Substitutions in a minibinder against a Methylobacterium oryzae protein

The starting design is a 67-residue minibinder that sits against a protein of unassigned function from Methylobacterium oryzae, or possibly one domain of it. Every structure here is computed, and every statement about binding is inferred from those structures without measurement.

Target: MPAKLYRFHCTDGRELVTDLQGRTCHSAVPVRRHADRVALALMEAADHTVWARWQVEVYDPKGKRVLIRPFLEVDVDAQAVREMITALKTTGYHEGHAHGQDPSNSRPRPSQWHTPIN

Starting design: SLNVSPAEIRRIARRLSGAEEEASPTMVRLVARAVRLLRLGFSAQQVRGGDEVVTISEVARAIREEA

The binder's second helix presents Arg29, Arg33 and Arg36 to the target's acidic Glu15, Asp47 and Glu44. Binder Leu37, Leu40 and loop residue Phe42 rest on a target helix, and binder residues 44, 46 and 48 pair backbone to backbone with target Leu20, Thr18 and Leu16. All substitutions are in the binder, and each design is built from and compared with the incumbent, the best so far.

1. With Arg29Asn and Phe42Leu, predicted affinity falls sharply, and the model cannot place the binder reliably. Neutral asparagine cannot reproduce Arg29's salt bridge to target Glu15, and leucine offers less surface than the ring that lay on target Arg37, Val38 and Ala41. Either loss could be responsible.

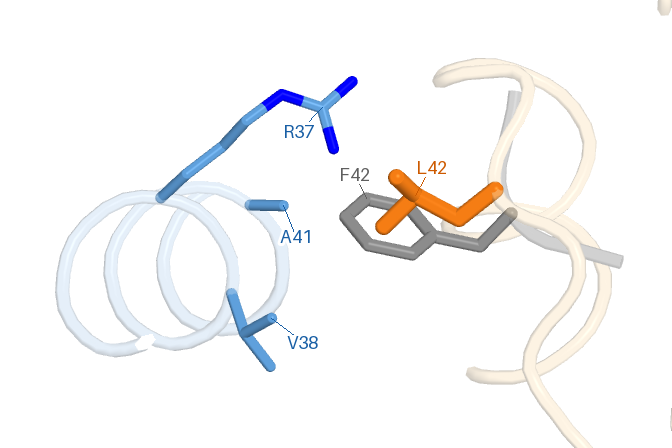
Phe42Leu laid onto the incumbent's pose near target Arg37, Val38 and Ala41, with the old side chain gray, the new one orange and target residues blue. Throughout, dashed lines are the polar contacts of just the one model drawn; a bond that most other predictions lack is treated as absent in the text.

2. Leu37Tyr with Ala44Lys is much less likely to bind, by the model, and has no dependable pose. Leu37 packed against target Leu42, while Ala44 bonded to the backbone of target Leu20 and touched Gln21. Both replacements are larger and more polar, so a poorer fit at either site is plausible.

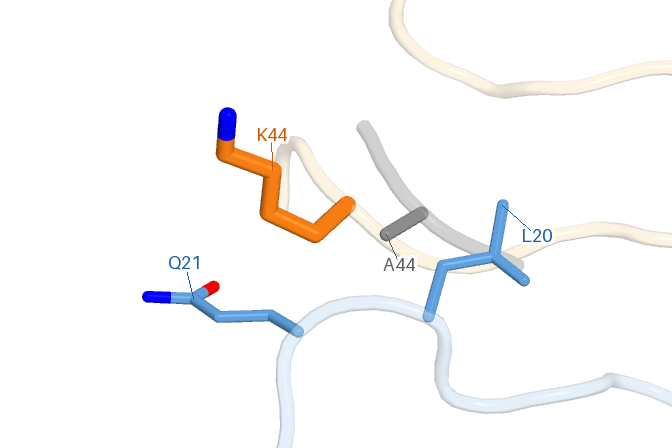
Ala44Lys beside target Leu20 and Gln21.

3. Combining Leu40Ile, Phe42Val and Val47Ala gives far lower predicted affinity and an uncertain placement. Leu40 and Phe42 both rested on target Ala41, whereas Val47 only grazed target Leu16 and Val17. Valine probably cannot cover the patch the phenyl ring did, though the substitutions are not separated.

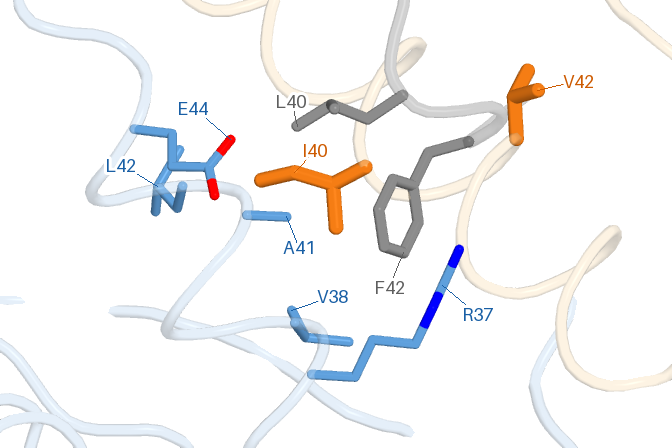
Leu40Ile and Phe42Val laid onto the incumbent's pose, near target Arg37, Val38, Ala41, Leu42 and Glu44.

4. The design with Phe42Trp and Val47Tyr is expected to be a much weaker binder, with no settled pose. Tryptophan keeps an aromatic ring but may be too broad for the patch around target Val38. Tyrosine could also crowd the strand pairing near target Leu16 and Val17.

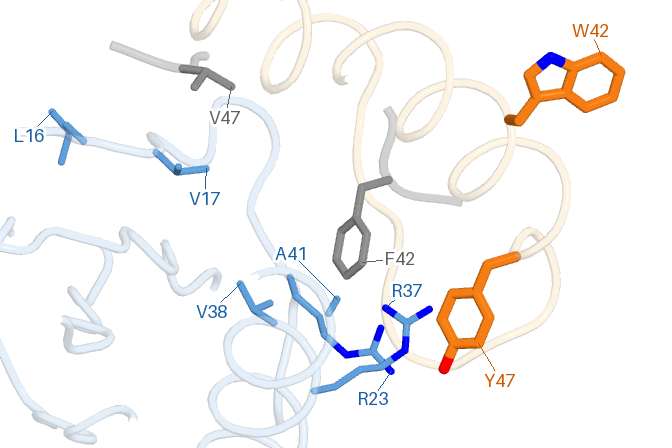
Phe42Trp and Val47Tyr laid onto the incumbent's pose, near target Leu16, Val17, Arg23, Arg37, Val38 and Ala41.

5. Arg33Ala, Gln46Arg and Arg48Lys together lower predicted affinity greatly and leave the placement unresolved. Arg33 formed salt bridges with target Glu15 and Asp47, hydrogen-bonded to Thr49 and packed against Leu42 and Trp54. Alanine can supply little of this, making it the likeliest cause, since the backbone bonds at binder positions 46 and 48 need no particular side chain.

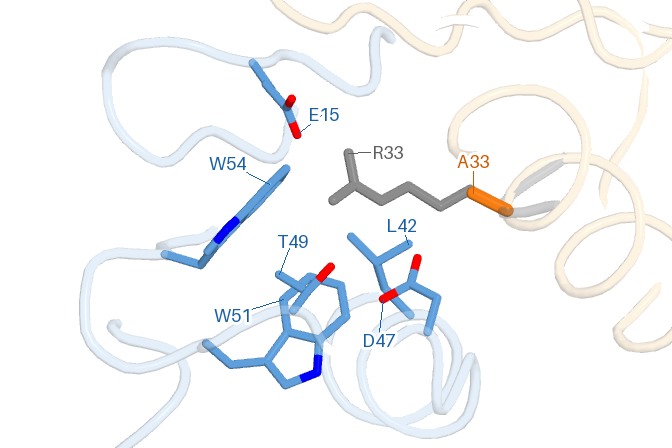
Arg33Ala laid onto the incumbent's pose, among target Glu15, Leu42, Asp47, Thr49, Trp51 and Trp54.

6. For Arg33Tyr with Gly49Arg, predicted affinity is lower and the pose is again unreliable. Tyrosine retains bulk but lacks the charge that suited target Glu15 and Asp47. Gly49 lay just within reach of target Glu15, yet an arginine there evidently does not make up the difference.

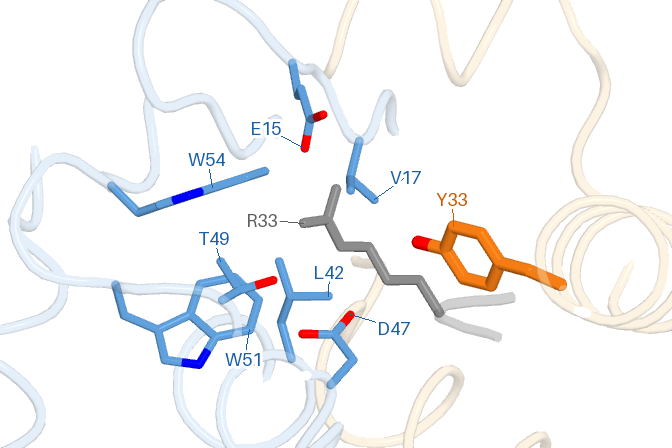
Arg33Tyr laid onto the incumbent's pose, among target Glu15, Val17, Leu42, Asp47, Thr49, Trp51 and Trp54.

7. Under Arg33Ser, Leu37Glu and Phe42Leu, predicted affinity drops steeply, and no trustworthy complex emerges. Serine gives up Arg33's salt bridges, glutamate brings a charge to the nonpolar contact with target Leu42, and leucine shrinks the cover over target Val38. Any of these could contribute.

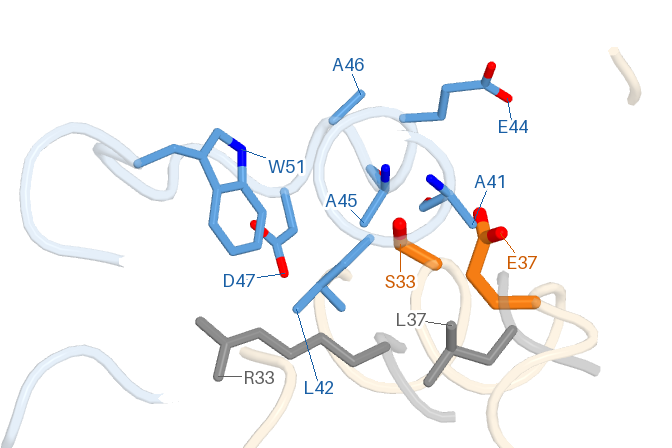
Arg33Ser and Leu37Glu laid onto the incumbent's pose, near target Ala41, Leu42, Glu44, Ala45, Asp47 and Trp51.

8. Leu37Phe, Ala44Gly and Arg48Trp make a design far less likely to bind, by the model, which finds no firm position for it. Rings may crowd the former contacts with target Leu42 and Leu16, and glycine may loosen the loop that bonded to target Leu20. The starting design remains the incumbent.

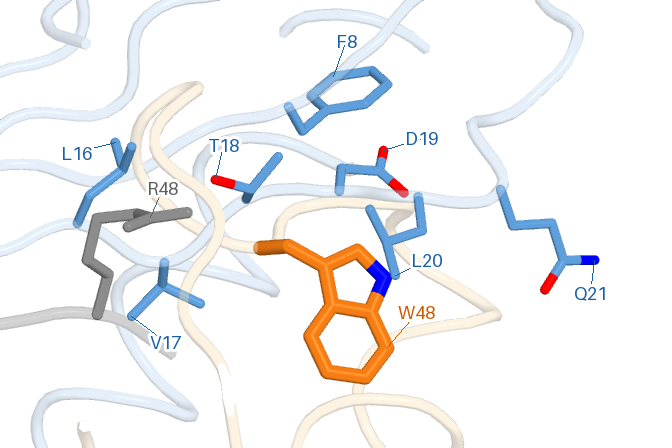
Arg48Trp laid onto the incumbent's pose, near target Phe8 and Leu16 through Gln21.

9. With Gln46Ala and Gly49Ala, predicted affinity rises sharply. Ala46 keeps the backbone bond to target Thr18 and the packing on Leu20, so the glutamine amide appears dispensable. Ala49 packs against target Glu15, which glycine hardly reached, and may also stiffen the strand. Both substitutions are carried forward, with their separate shares unknown.

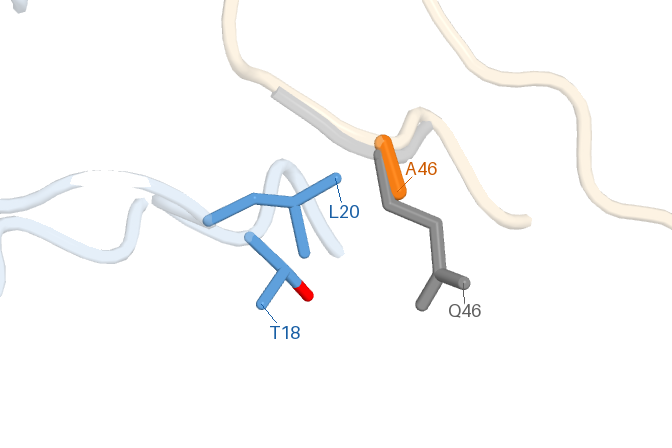
Gln46Ala beside target Thr18 and Leu20.

10. Ala44Asn with Arg48Gln is expected to be a stronger binder. Asn44 preserves the backbone bond to target Leu20 and adds a hydrogen bond to Gln21, a natural partner for an amide. Gln48 holds target Leu16 as arginine did, and binder Leu40 gains contact with target Glu44. The new bond may explain the gain, although it is not tested alone. This design becomes the incumbent.

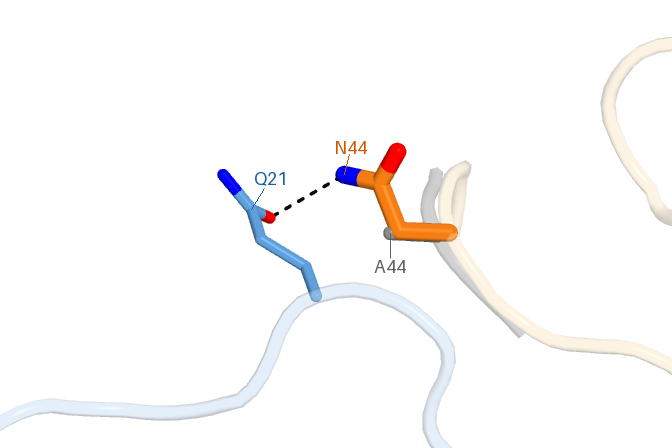
Ala44Asn beside target Gln21.

11. Predicted affinity is far lower with Phe42Met and Asn44Leu, and the placement becomes uncertain. Leucine's side chain cannot hydrogen-bond to target Gln21, and flexible methionine replaces the ring resting on target Ala41. Both changes fall in one short loop and may unsettle it together.

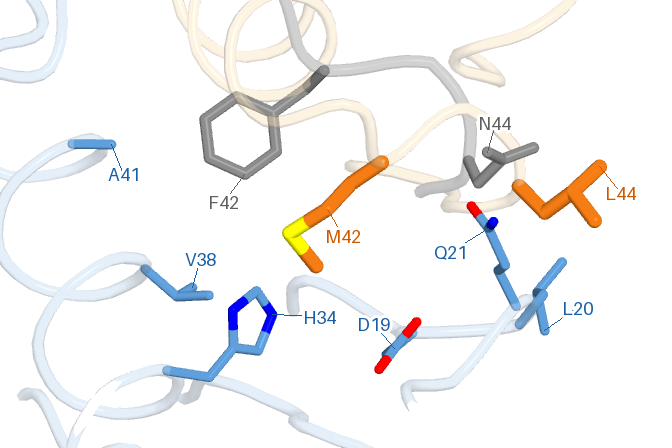
Asn44Leu and Phe42Met near target Asp19, Leu20, Gln21, His34, Val38 and Ala41.

12. Phe42Met with Ala46Val is less likely to bind, by the model. Met42 packs on target Val38 instead of Ala41, and binder Leu40 shifts from target Glu44 to Ala41. Val46 keeps alanine's contacts with target Thr18 and Leu20, so the lost ring is the more plausible cause. Because methionine permits a pose here, Leu44 probably contributed to the larger fall in design 11.

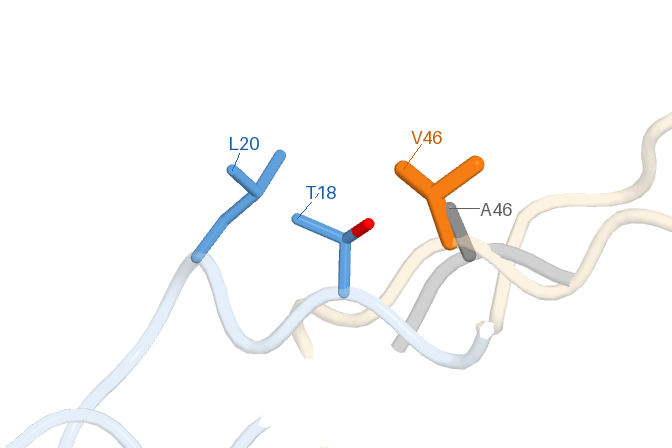
Ala46Val beside target Thr18 and Leu20.

13. When Ala46Val accompanies Gln48Arg, predicted affinity falls steeply and no reliable pose remains. These positions paired with target Thr18 and Leu16. Each new residue has appeared in a well-placed design, so the contacts do not explain the result; the combination may matter.

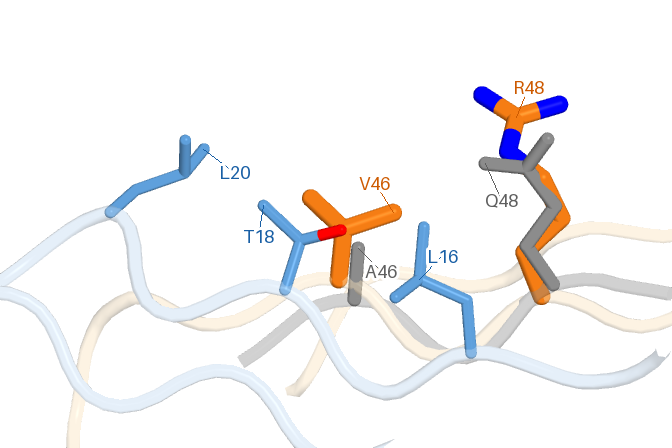
Ala46Val and Gln48Arg near target Leu16, Thr18 and Leu20.

14. Arg29Lys and Gln48Leu yield lower predicted affinity. Lys29 keeps the salt bridge to target Glu15 and adds packing on Asp47, while Leu48 retains the backbone bond and packing with target Leu16. Binder Leu40 again trades target Glu44 for Ala41, and some packing is gained elsewhere. The contacts offer no clear reason for the decline.

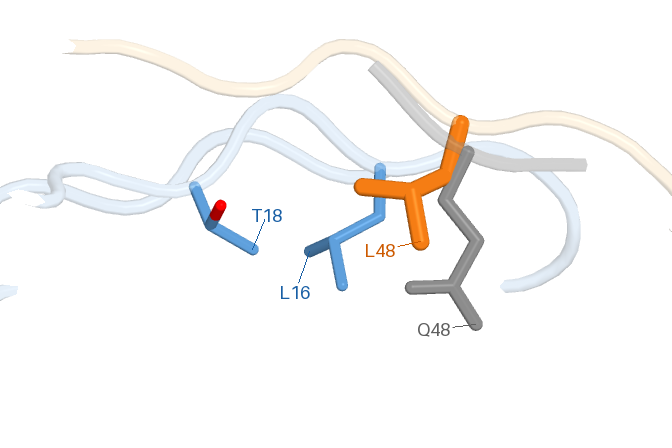
Gln48Leu beside target Leu16 and Thr18.

15. Arg29Lys with Ala46Glu is expected to be a much weaker binder. The salt bridge to target Glu15 persists, as do position 46's contacts with target Thr18 and Leu20. The fall exceeds that of design 14, which shares Lys29, suggesting that a carboxylate is poorly suited beside the nonpolar target Leu20.

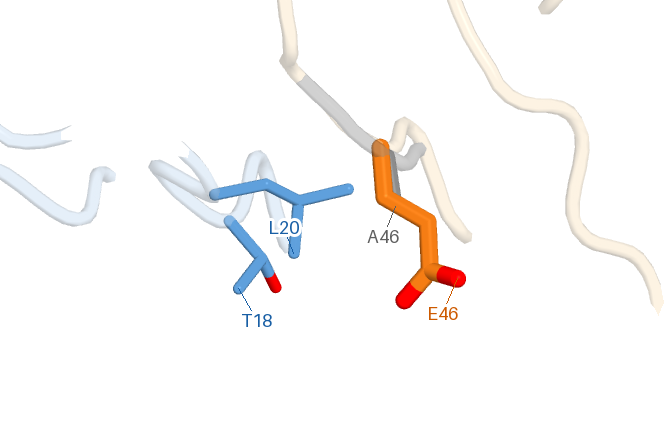
Ala46Glu beside target Thr18 and Leu20.

16. With Arg36Gln and Gly50His, predicted affinity falls. In the incumbent, Arg36 hydrogen-bonds to the backbone of target Ala45 and packs on Ala45 and Asp47; the shorter, neutral glutamine only brushes Asp47. His50, like glycine, scarcely meets target Arg14, and binder Ala49 loses its packing on target Glu15. Losing arginine's reach and charge is a likely cause.

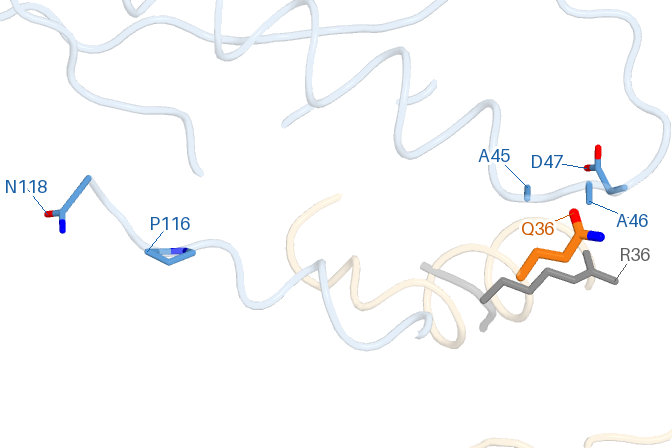
Arg36Gln near target Ala45, Ala46, Asp47, Pro116 and Asn118.

17. Leu40Ala, Ala46Val and Ile56Ser together give far higher predicted affinity. Ala40 gives up leucine's packing on target Glu44 and Ala45, and its backbone hydrogen-bonds to target Arg37. Binder Arg29, Arg33 and Arg36 gain packing on target Asp47, Leu42 and Glu44, respectively, although Asn44 loses its side-chain bond to target Gln21. Val46 keeps the existing contacts, and position 56 has no steady target contact before or after. The smaller Ala40 may let the helix settle closer, but no substitution is isolated. All three are kept.

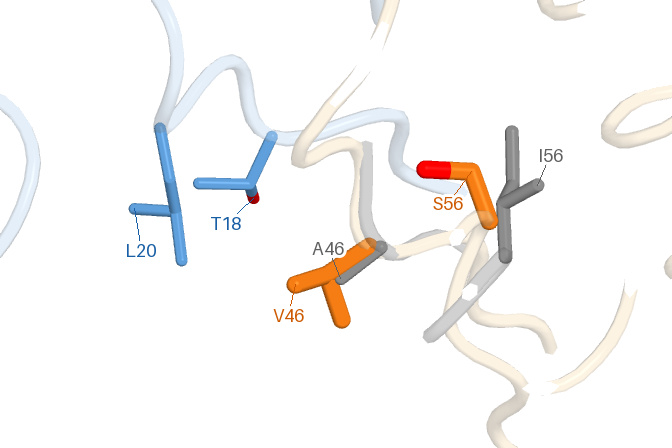
Ala46Val and Ile56Ser, with target Thr18 and Leu20.

Design 17 is the best overall, with a confidently modelled interface and predicted affinity far above the start. It carries Leu40Ala, Ala44Asn, Gln46Val, Arg48Gln, Gly49Ala and Ile56Ser.

Final design: SLNVSPAEIRRIARRLSGAEEEASPTMVRLVARAVRLLRAGFSNQVVQAGDEVVTSSEVARAIREEA

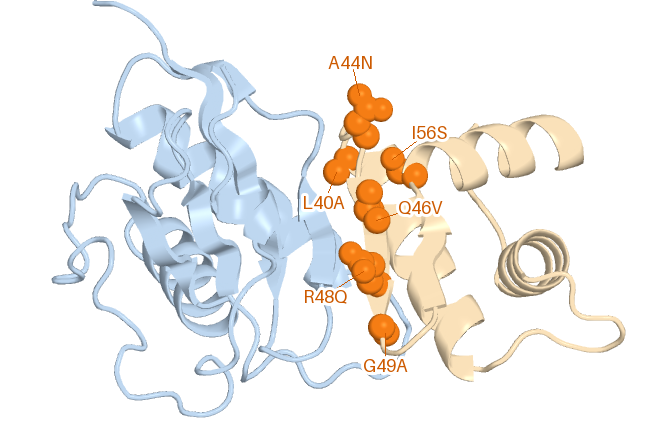
The final complex, with the target pale blue, the binder pale orange and side chains that differ from the start as orange spheres.

Against this target, the predictions favor long, positive side chains at binder positions 29, 33 and 36, facing target Glu15, Asp47 and Glu44. Arg33 is the most extensively engaged, combining salt bridges with nonpolar packing. They also favor binder Leu37 against target Leu42, and Phe42 across target His34, Arg37, Val38 and Ala41, with a small alanine at binder position 40.

Along the target's strand, the predictions favor intact backbone pairing and modest side chains: asparagine at binder position 44, alanine or valine at 46 depending on the accompanying substitutions, glutamine at 48 and alanine at 49. They disfavor removing the helix arginines, replacing Phe42 with anything tried, placing rings or a charge at 37, and putting an acid at 46. Every design changes several residues, so these preferences are inferences from combinations.